Substitutions in a nanobody against TtrR

The target is the tetrathionate response regulatory protein TtrR from Posidoniimonas, possibly just one domain of it.

Target sequence: MVELTDREHQLLRLLVEGASNRVAANEMGIALRTMELHRQKVMQKLGAKSAAQLGYLYCMVEKGEPCAAS

Starting nanobody: QVQLQESGGGLVQPGGSLRLSCAASGFPKTNFINGWVRQAPGEGREWVSAIYSKGTGTYYADSVKGRFTIARDNVKNTLYLLMDSLKSDDTAVYYCARLEPNKGKGQRIRLYWGQGTQVTVSS

Folding the sequences together gives this model.
């Protein structure tokens, strides 16, 4: 069993909303390189290969329906 | 205790078909994402397909669209993946995965994995 931390949830929300790595880093108050590492770690933790997979997983869990129309 | 148990893997020739099953037990009655994640030798994991526990939300990776069909029997609490037109690139361990919102503090996501079932596509 794997759980996301509150910070990982915040990152996921920003990425799903279309924030660039630079914008997300600014919002979270961390360096761009640190943000890139956190994104990779969250993707690995969830088994996600792409931002599209990540967005689907997040929206279905949080909203109970797809965010992005596909 | 929660459990995900995969079955249905095996050795199949290119162009063949397999049906994977994932029986779930011990999980609370809540909304969830149930799906299949595969891992080929020497590679990372990737979601191939997923289905929402209520409604019709489904997801397919581009590499499997039109060939794989995901379905869920809510009475048996069992997830299926029907794999048609199998290719050697589909060779991987296929894991049943279940994503749930954390009902406790915060807005955490819980991810459960099964032990995996091997699918080998080879002539």
């Amino acid at each position: 069993m794997v759980e996301l931390t509150d910070r990982e949830h915040q990152l996921l929300r920003l990425l799903v909303e279309g924030a660039s790595n630079r914008v997300a880093a600014n919002e979270m108050g961390i360096a761009l390189r640190t943000m890139e590492l956190h994104r990779q770690k969250v993707m690995q933790k969830l088994g996600a290969k792409s931002a599209a997979q990540l967005g689907y997983l997040y929206c279905m869990v949080e909203k109970g329906e797809p965010c992005a129309a596909s | 205790q929660v459990q995900l148990q995969e079955s249905g893997g095996g050795l199949v020739q290119p162009g063949g078909s397999l049906r994977l099953s994932c029986a779930a037990s011990g999980f609370p009655k809540t909304n969830f994402i149930n799906g299949w994640v595969r891992q080929a030798p020497g590679e990372g994991r990737e979601w191939v397909s997923a289905i929402y526990s209520k409604g019709t939300g489904t997801y397919y990776a581009d590499s499997v669209k039109g060939r794989f069909t995901i379905a869920r029997d809510n009475v048996k609490n069992t997830l299926y993946l029907l794999m048609d037109s199998l290719k050697s690139d589909d060779t991987a361990v296929y894991y049943c995965a279940r994503l749930e919102p954390n009902k406790g503090k915060g807005q955490r996501i819980r991810l459960y994995w099964g032990q995996g079932t091997q699918v080998t596509v080879s002539s």

The target site spans the N-terminal segment M1 to L4, helical residues within D6 to R13 and Q53 to E62, and the regions around L46 and G64. Both chains are numbered sequentially, without an antibody numbering scheme. All structures and binding outcomes here are computed predictions, not experimental measurements.

Each variant alters the baseline, meaning the best nanobody so far. Its substitutions carry forward only if it becomes the new baseline.

1. Q: Do I51F and Q107H strengthen the nanobody's hold on the target? A: No, predicted binding stays roughly where it was. Neither this variant nor the starting design is placed reliably on the target, so there are no contacts to interpret.

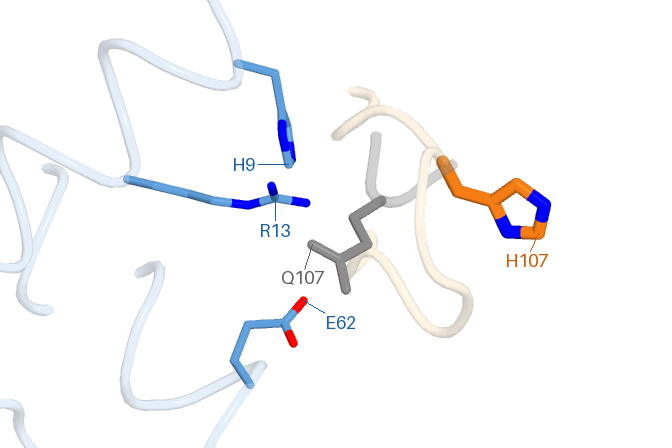
Q107H near target H9, R13 and E62, with the old side chain gray, the new one orange and target residues blue. Dashes in these pictures mark polar contacts in a single prediction; only those that persist from model to model count as bonds in the text.

2. Q: Does the L99V and G106H variant bind more tightly or more loosely? A: Neither; it is predicted to bind about as well. These changes in CDR3, the third binding loop, leave the nanobody's placement uncertain.

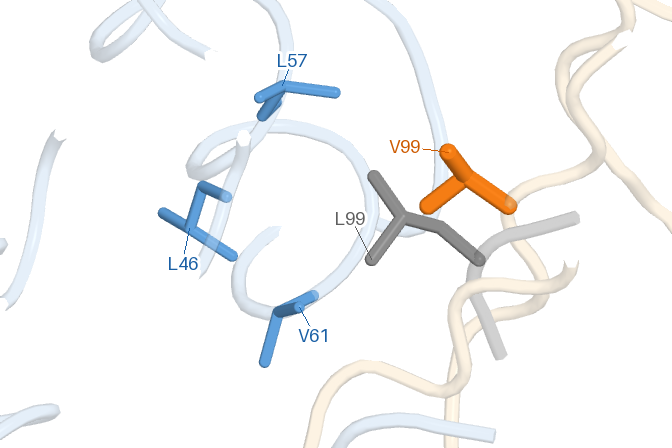
L99V beside target L46, L57 and V61.

3. Q: In what direction, if any, do Y52N and G57S move binding? A: Upward in the prediction, giving a new baseline. A credible binding arrangement emerges, with CDR2 hydrogen bonds from N52 to the target's G64 backbone and from S57 to target E65. S57 also rests against target P66. Small polar groups seem to suit this loop, though either substitution could be responsible.

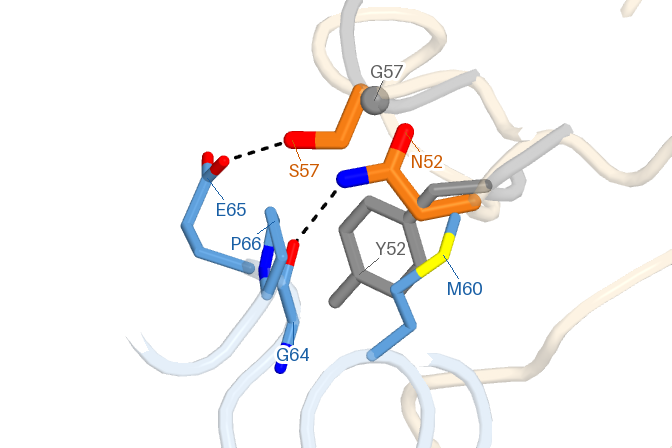
Y52N and G57S near target G64, E65 and P66.

4. Q: Is the T58A and Y59R variant a poorer binder than the baseline? A: Yes, it is predicted to be poorer. Binder T58 has a backbone hydrogen bond to target Y56, while binder Y59 lies against target Y56 and Q53, hydrogen-bonding to the latter. The variant cannot be placed reliably, perhaps because arginine replaces that aromatic surface poorly.

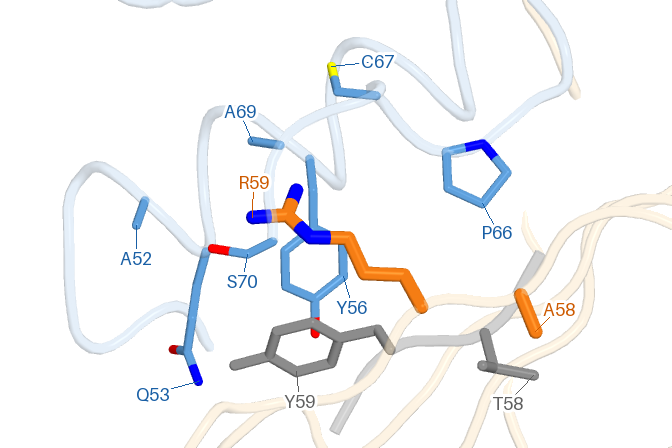
T58A and Y59R near target Q53 and Y56.

5. Q: Do I109L and L111V strengthen binding? A: Yes, predicted binding strengthens, and both join the baseline. Backbone pairing with target L4 and V2 persists, as does position 111's contact with target L46. Position 109 keeps target Y58 but trades H9 for L4 and L12, suggesting a better hydrophobic fit. Binder R45, W47 and N102 also gain contacts.

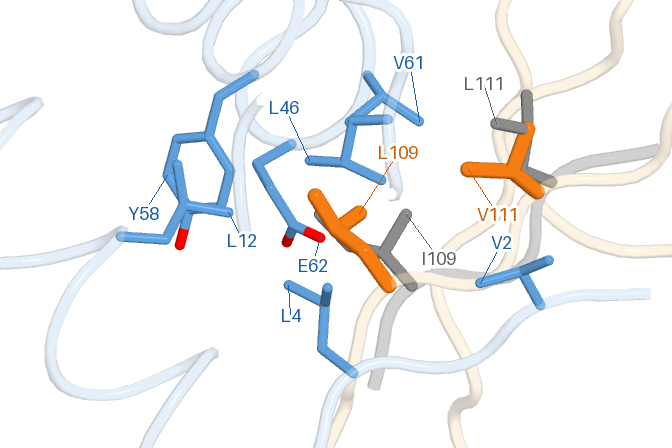
I109L and L111V among target V2, L4, L12, L46 and Y58.

6. Q: Is binding tighter or looser with N31F and R108W? A: Far looser, as modelled. Binder N31 only grazes target V61, whereas R108 lies against target T5 and forms a salt bridge with D6. The variant has no dependable placement, plausibly because tryptophan cannot supply that positive charge.

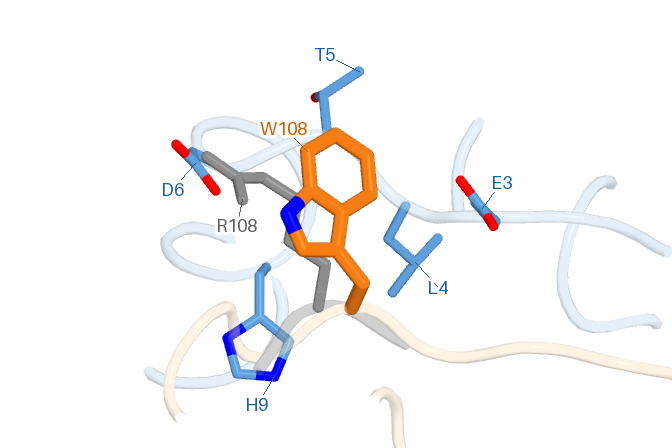
R108W near target T5 and D6.

7. Q: Which way, if any, do T58M and E100W move binding? A: Predicted binding stays put. Position 58 loses its backbone hydrogen bond to target Y56, and binder R45 leaves target G47. Position 100 goes from brushing target V61 to resting on M1, so gains and losses may cancel.

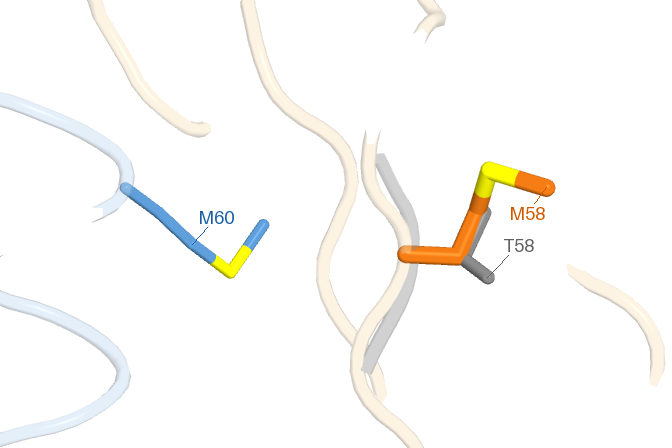
T58M beside target M60.

8. Q: Do I33W and I51E make a poorer binder? A: Yes, according to the prediction. In CDR1, position 33 shifts from target M60 and V61 to L57 and M60, while position 51 loses its faint touch on M60. Contacts of binder Y59 and L109 also shift, suggesting that the bulky tryptophan may disturb the fit.

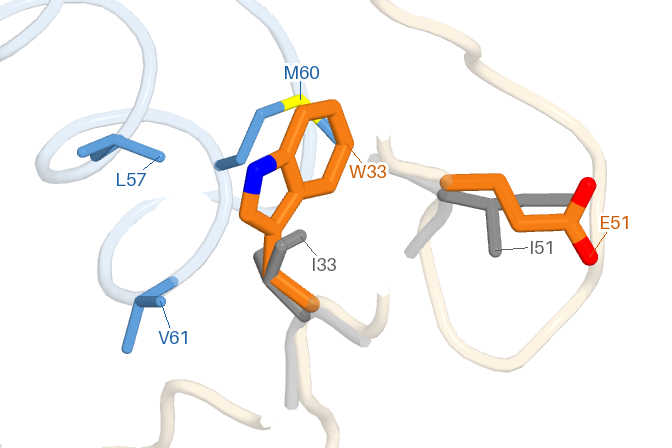
I33W and I51E near target L57, M60 and V61.

9. Q: Do F32Y and P101L strengthen the nanobody's hold? A: Yes, modelled binding strengthens, making this the baseline. Position 32 still only skims target V61, but position 101 now reaches target E62 as well as V61. Leucine's extra reach may outweigh the lost contacts of binder N102 with target E3 and binder L109 with target L12.

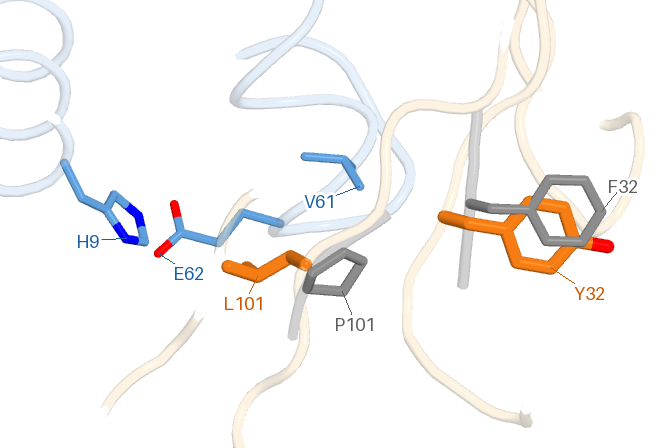
F32Y and P101L near target V61 and E62.

10. Q: Does the N31R and I33A variant bind more tightly or more loosely? A: More loosely, in the prediction. R31 turns faint contacts with target V61 and E62 into packing and a hydrogen bond. However, A33 gives up isoleucine's close fit against target L57, M60 and V61, probably the costlier change.

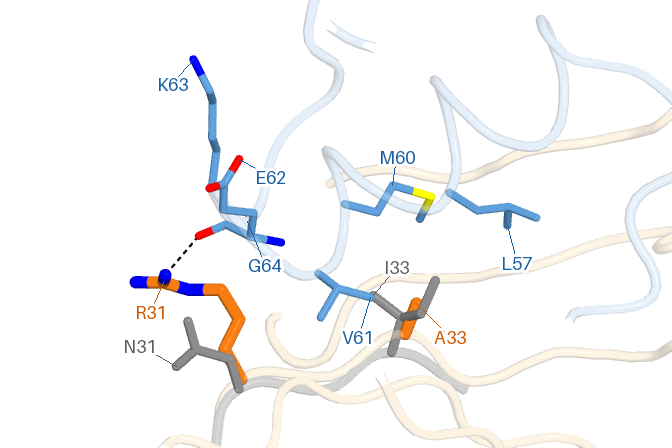
N31R and I33A near target L57, M60, V61 and E62.

11. Q: In what direction, if any, do L109R and R110F move binding? A: Predicted binding falls sharply. R109 keeps the backbone pairing with target L4 but leaves L46 and Y58 for H9. F110 still lies against target M1 and E3 but lacks the E3 salt bridge. Putting charge in a hydrophobic spot and removing it beside an acid may both hurt.

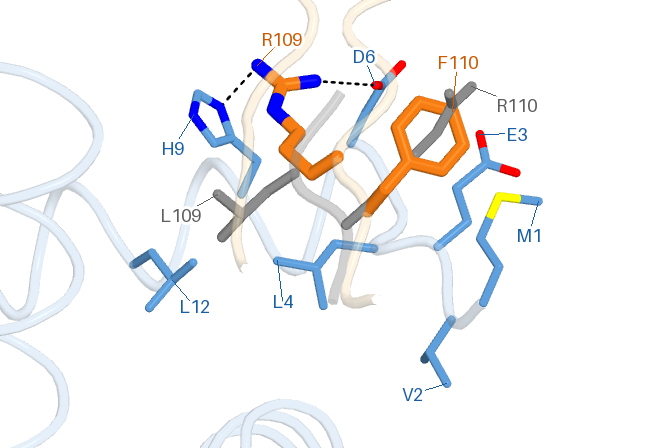
L109R and R110F near target M1, E3, L4 and H9.

12. Q: Is the I51Y, Q107H and Y112D variant a poorer binder? A: Yes, it is computed to be poorer. Position 51 still grazes target M60, but position 107 loses hydrogen bonds to target H9 and R13, and position 112 keeps only a trace of its packing against target M1. These losses may outweigh new contacts from CDR1 and CDR2.

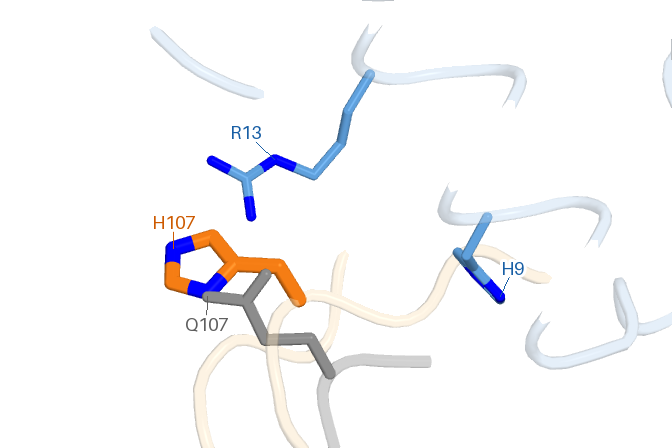
Q107H beside target H9 and R13.

13. Q: Do G106I and R110K strengthen binding? A: No, predicted binding weakens. Position 106 loses a light touch on target D6. K110 retains the salt bridge to target E3 but not arginine's contact with M1, so charge alone may be insufficient. Losing glycine's flexibility could also matter.

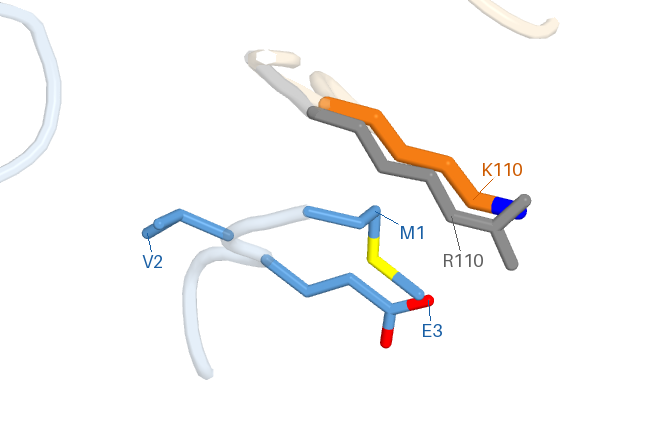
R110K beside target M1, V2 and E3.

14. Q: Is binding tighter or looser with N31S and V111I? A: Neither; expected binding is about equal. S31 settles more closely against target V61, while I111 reproduces valine's contacts with target V2 and L46, apparently accommodating the extra carbon.

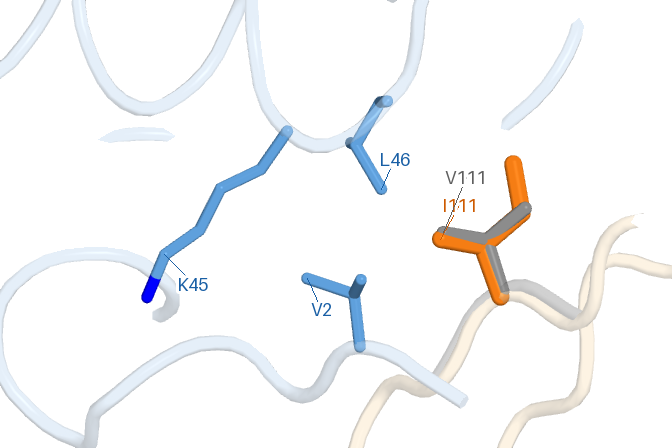
V111I near target V2, K45 and L46.

15. Q: Which way, if any, do T30D, N102S and R108K move binding? A: Upward, as modelled, and all three enter the baseline. Positions 30 and 102 have no lasting target contact before or after. K108, like arginine, touches target E3 and forms a salt bridge with D6. The contacts do not explain the gain.

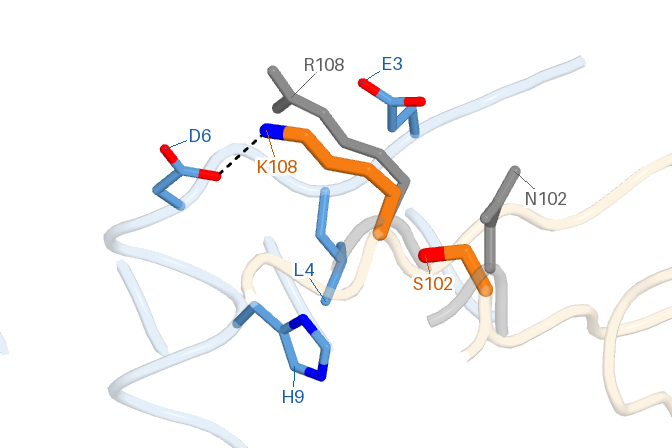
R108K and N102S with target E3, D6 and H9.

16. Q: Do N52S and L101I make a poorer binder? A: Yes, predicted binding is poorer. S52 touches target G64 but loses asparagine's hydrogen bond to its backbone. I101 keeps target V61 and E62 and adds Y58, making the missing bond the likelier cause.

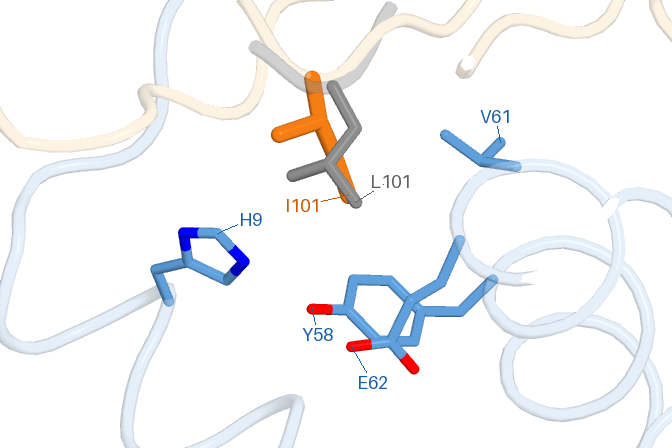
L101I near target Y58, V61 and E62.

17. Q: Do L99G and K108H strengthen the nanobody's hold? A: No, computed binding is much weaker. Glycine removes the side chain covering target L57 and V61. Histidine, usually uncharged, replaces the salt bridge to target D6 with a hydrogen bond. Both losses plausibly contribute, and the binder's framework residues R45 and W47 also lose packing.

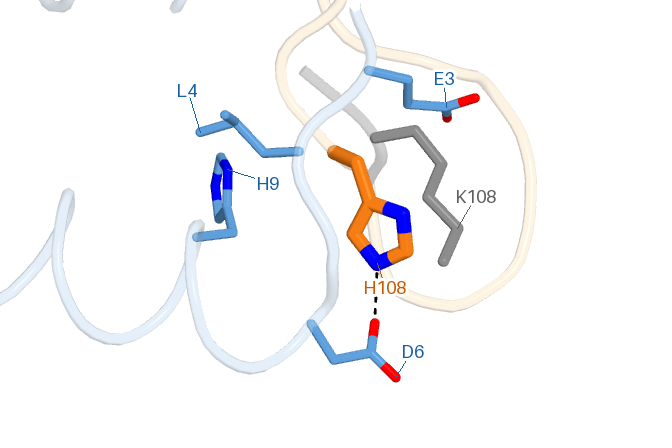
K108H near target E3, D6 and H9.

18. Q: Does the L109N and R110F variant bind more tightly or more loosely? A: Far more loosely, in the prediction. Polar N109 keeps the backbone pairing with target L4 but exchanges L46 and Y58 for H9, while F110 forfeits the salt bridge to target E3. Because R110F accompanies both polar replacements of L109, their costs cannot be separated.

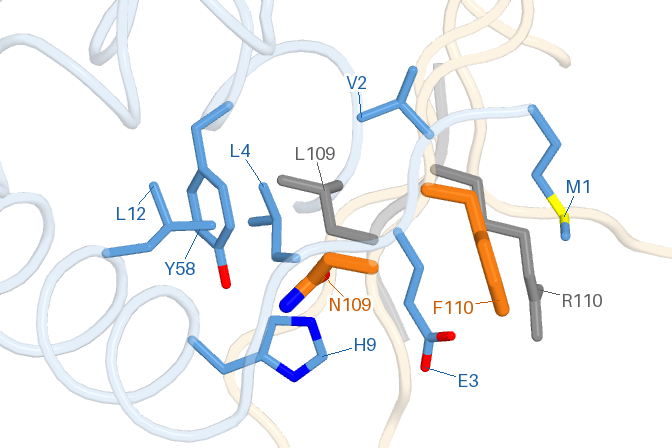
L109N and R110F near target E3, L4, H9 and Y58.

The best design is variant 15, carrying T30D, F32Y, Y52N, G57S, P101L, N102S, R108K, I109L and L111V. It is predicted to bind far better than the starting nanobody, with moderate confidence in its interface.

Final sequence: QVQLQESGGGLVQPGGSLRLSCAASGFPKDNYINGWVRQAPGEGREWVSAINSKGTSTYYADSVKGRFTIARDNVKNTLYLLMDSLKSDDTAVYYCARLELSKGKGQKLRVYWGQGTQVTVSS

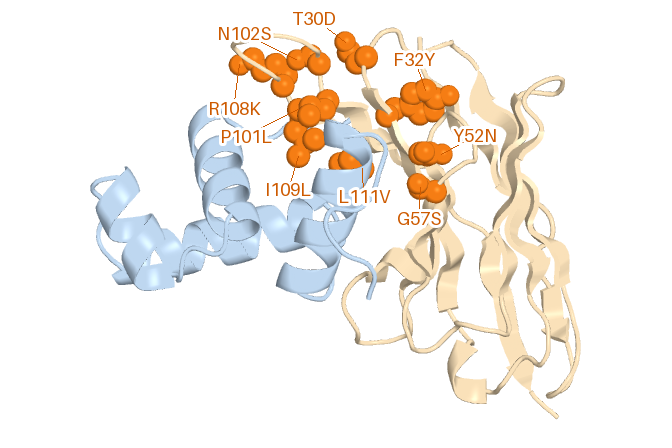
The final complex, with the target pale blue, the nanobody pale orange and substituted side chains as orange spheres.

The predictions favor a CDR3 whose backbone pairs with target L4 and V2 through positions 109 and 111, with alternating charged and hydrophobic side chains. Positive residues at 108 and 110 meet target D6 and E3, while leucine at 109 and valine or isoleucine at 111 cover the surface around target L46.

They also favor aliphatic side chains at binder 33, 99 and 101 against the target helix bearing L57 and V61. Binder N52 and Q107 supply hydrogen bonds, Y59 and Y112 add aromatic packing, and framework E46 and W47 engage target K49 and Q53. Changes to avoid, all inferred from combined substitutions, are shrinking binder 33 or 99, greatly enlarging 33, making 109 polar, removing the charge at 108 or 110, and giving up the contacts of N52, Y59, Q107 or Y112.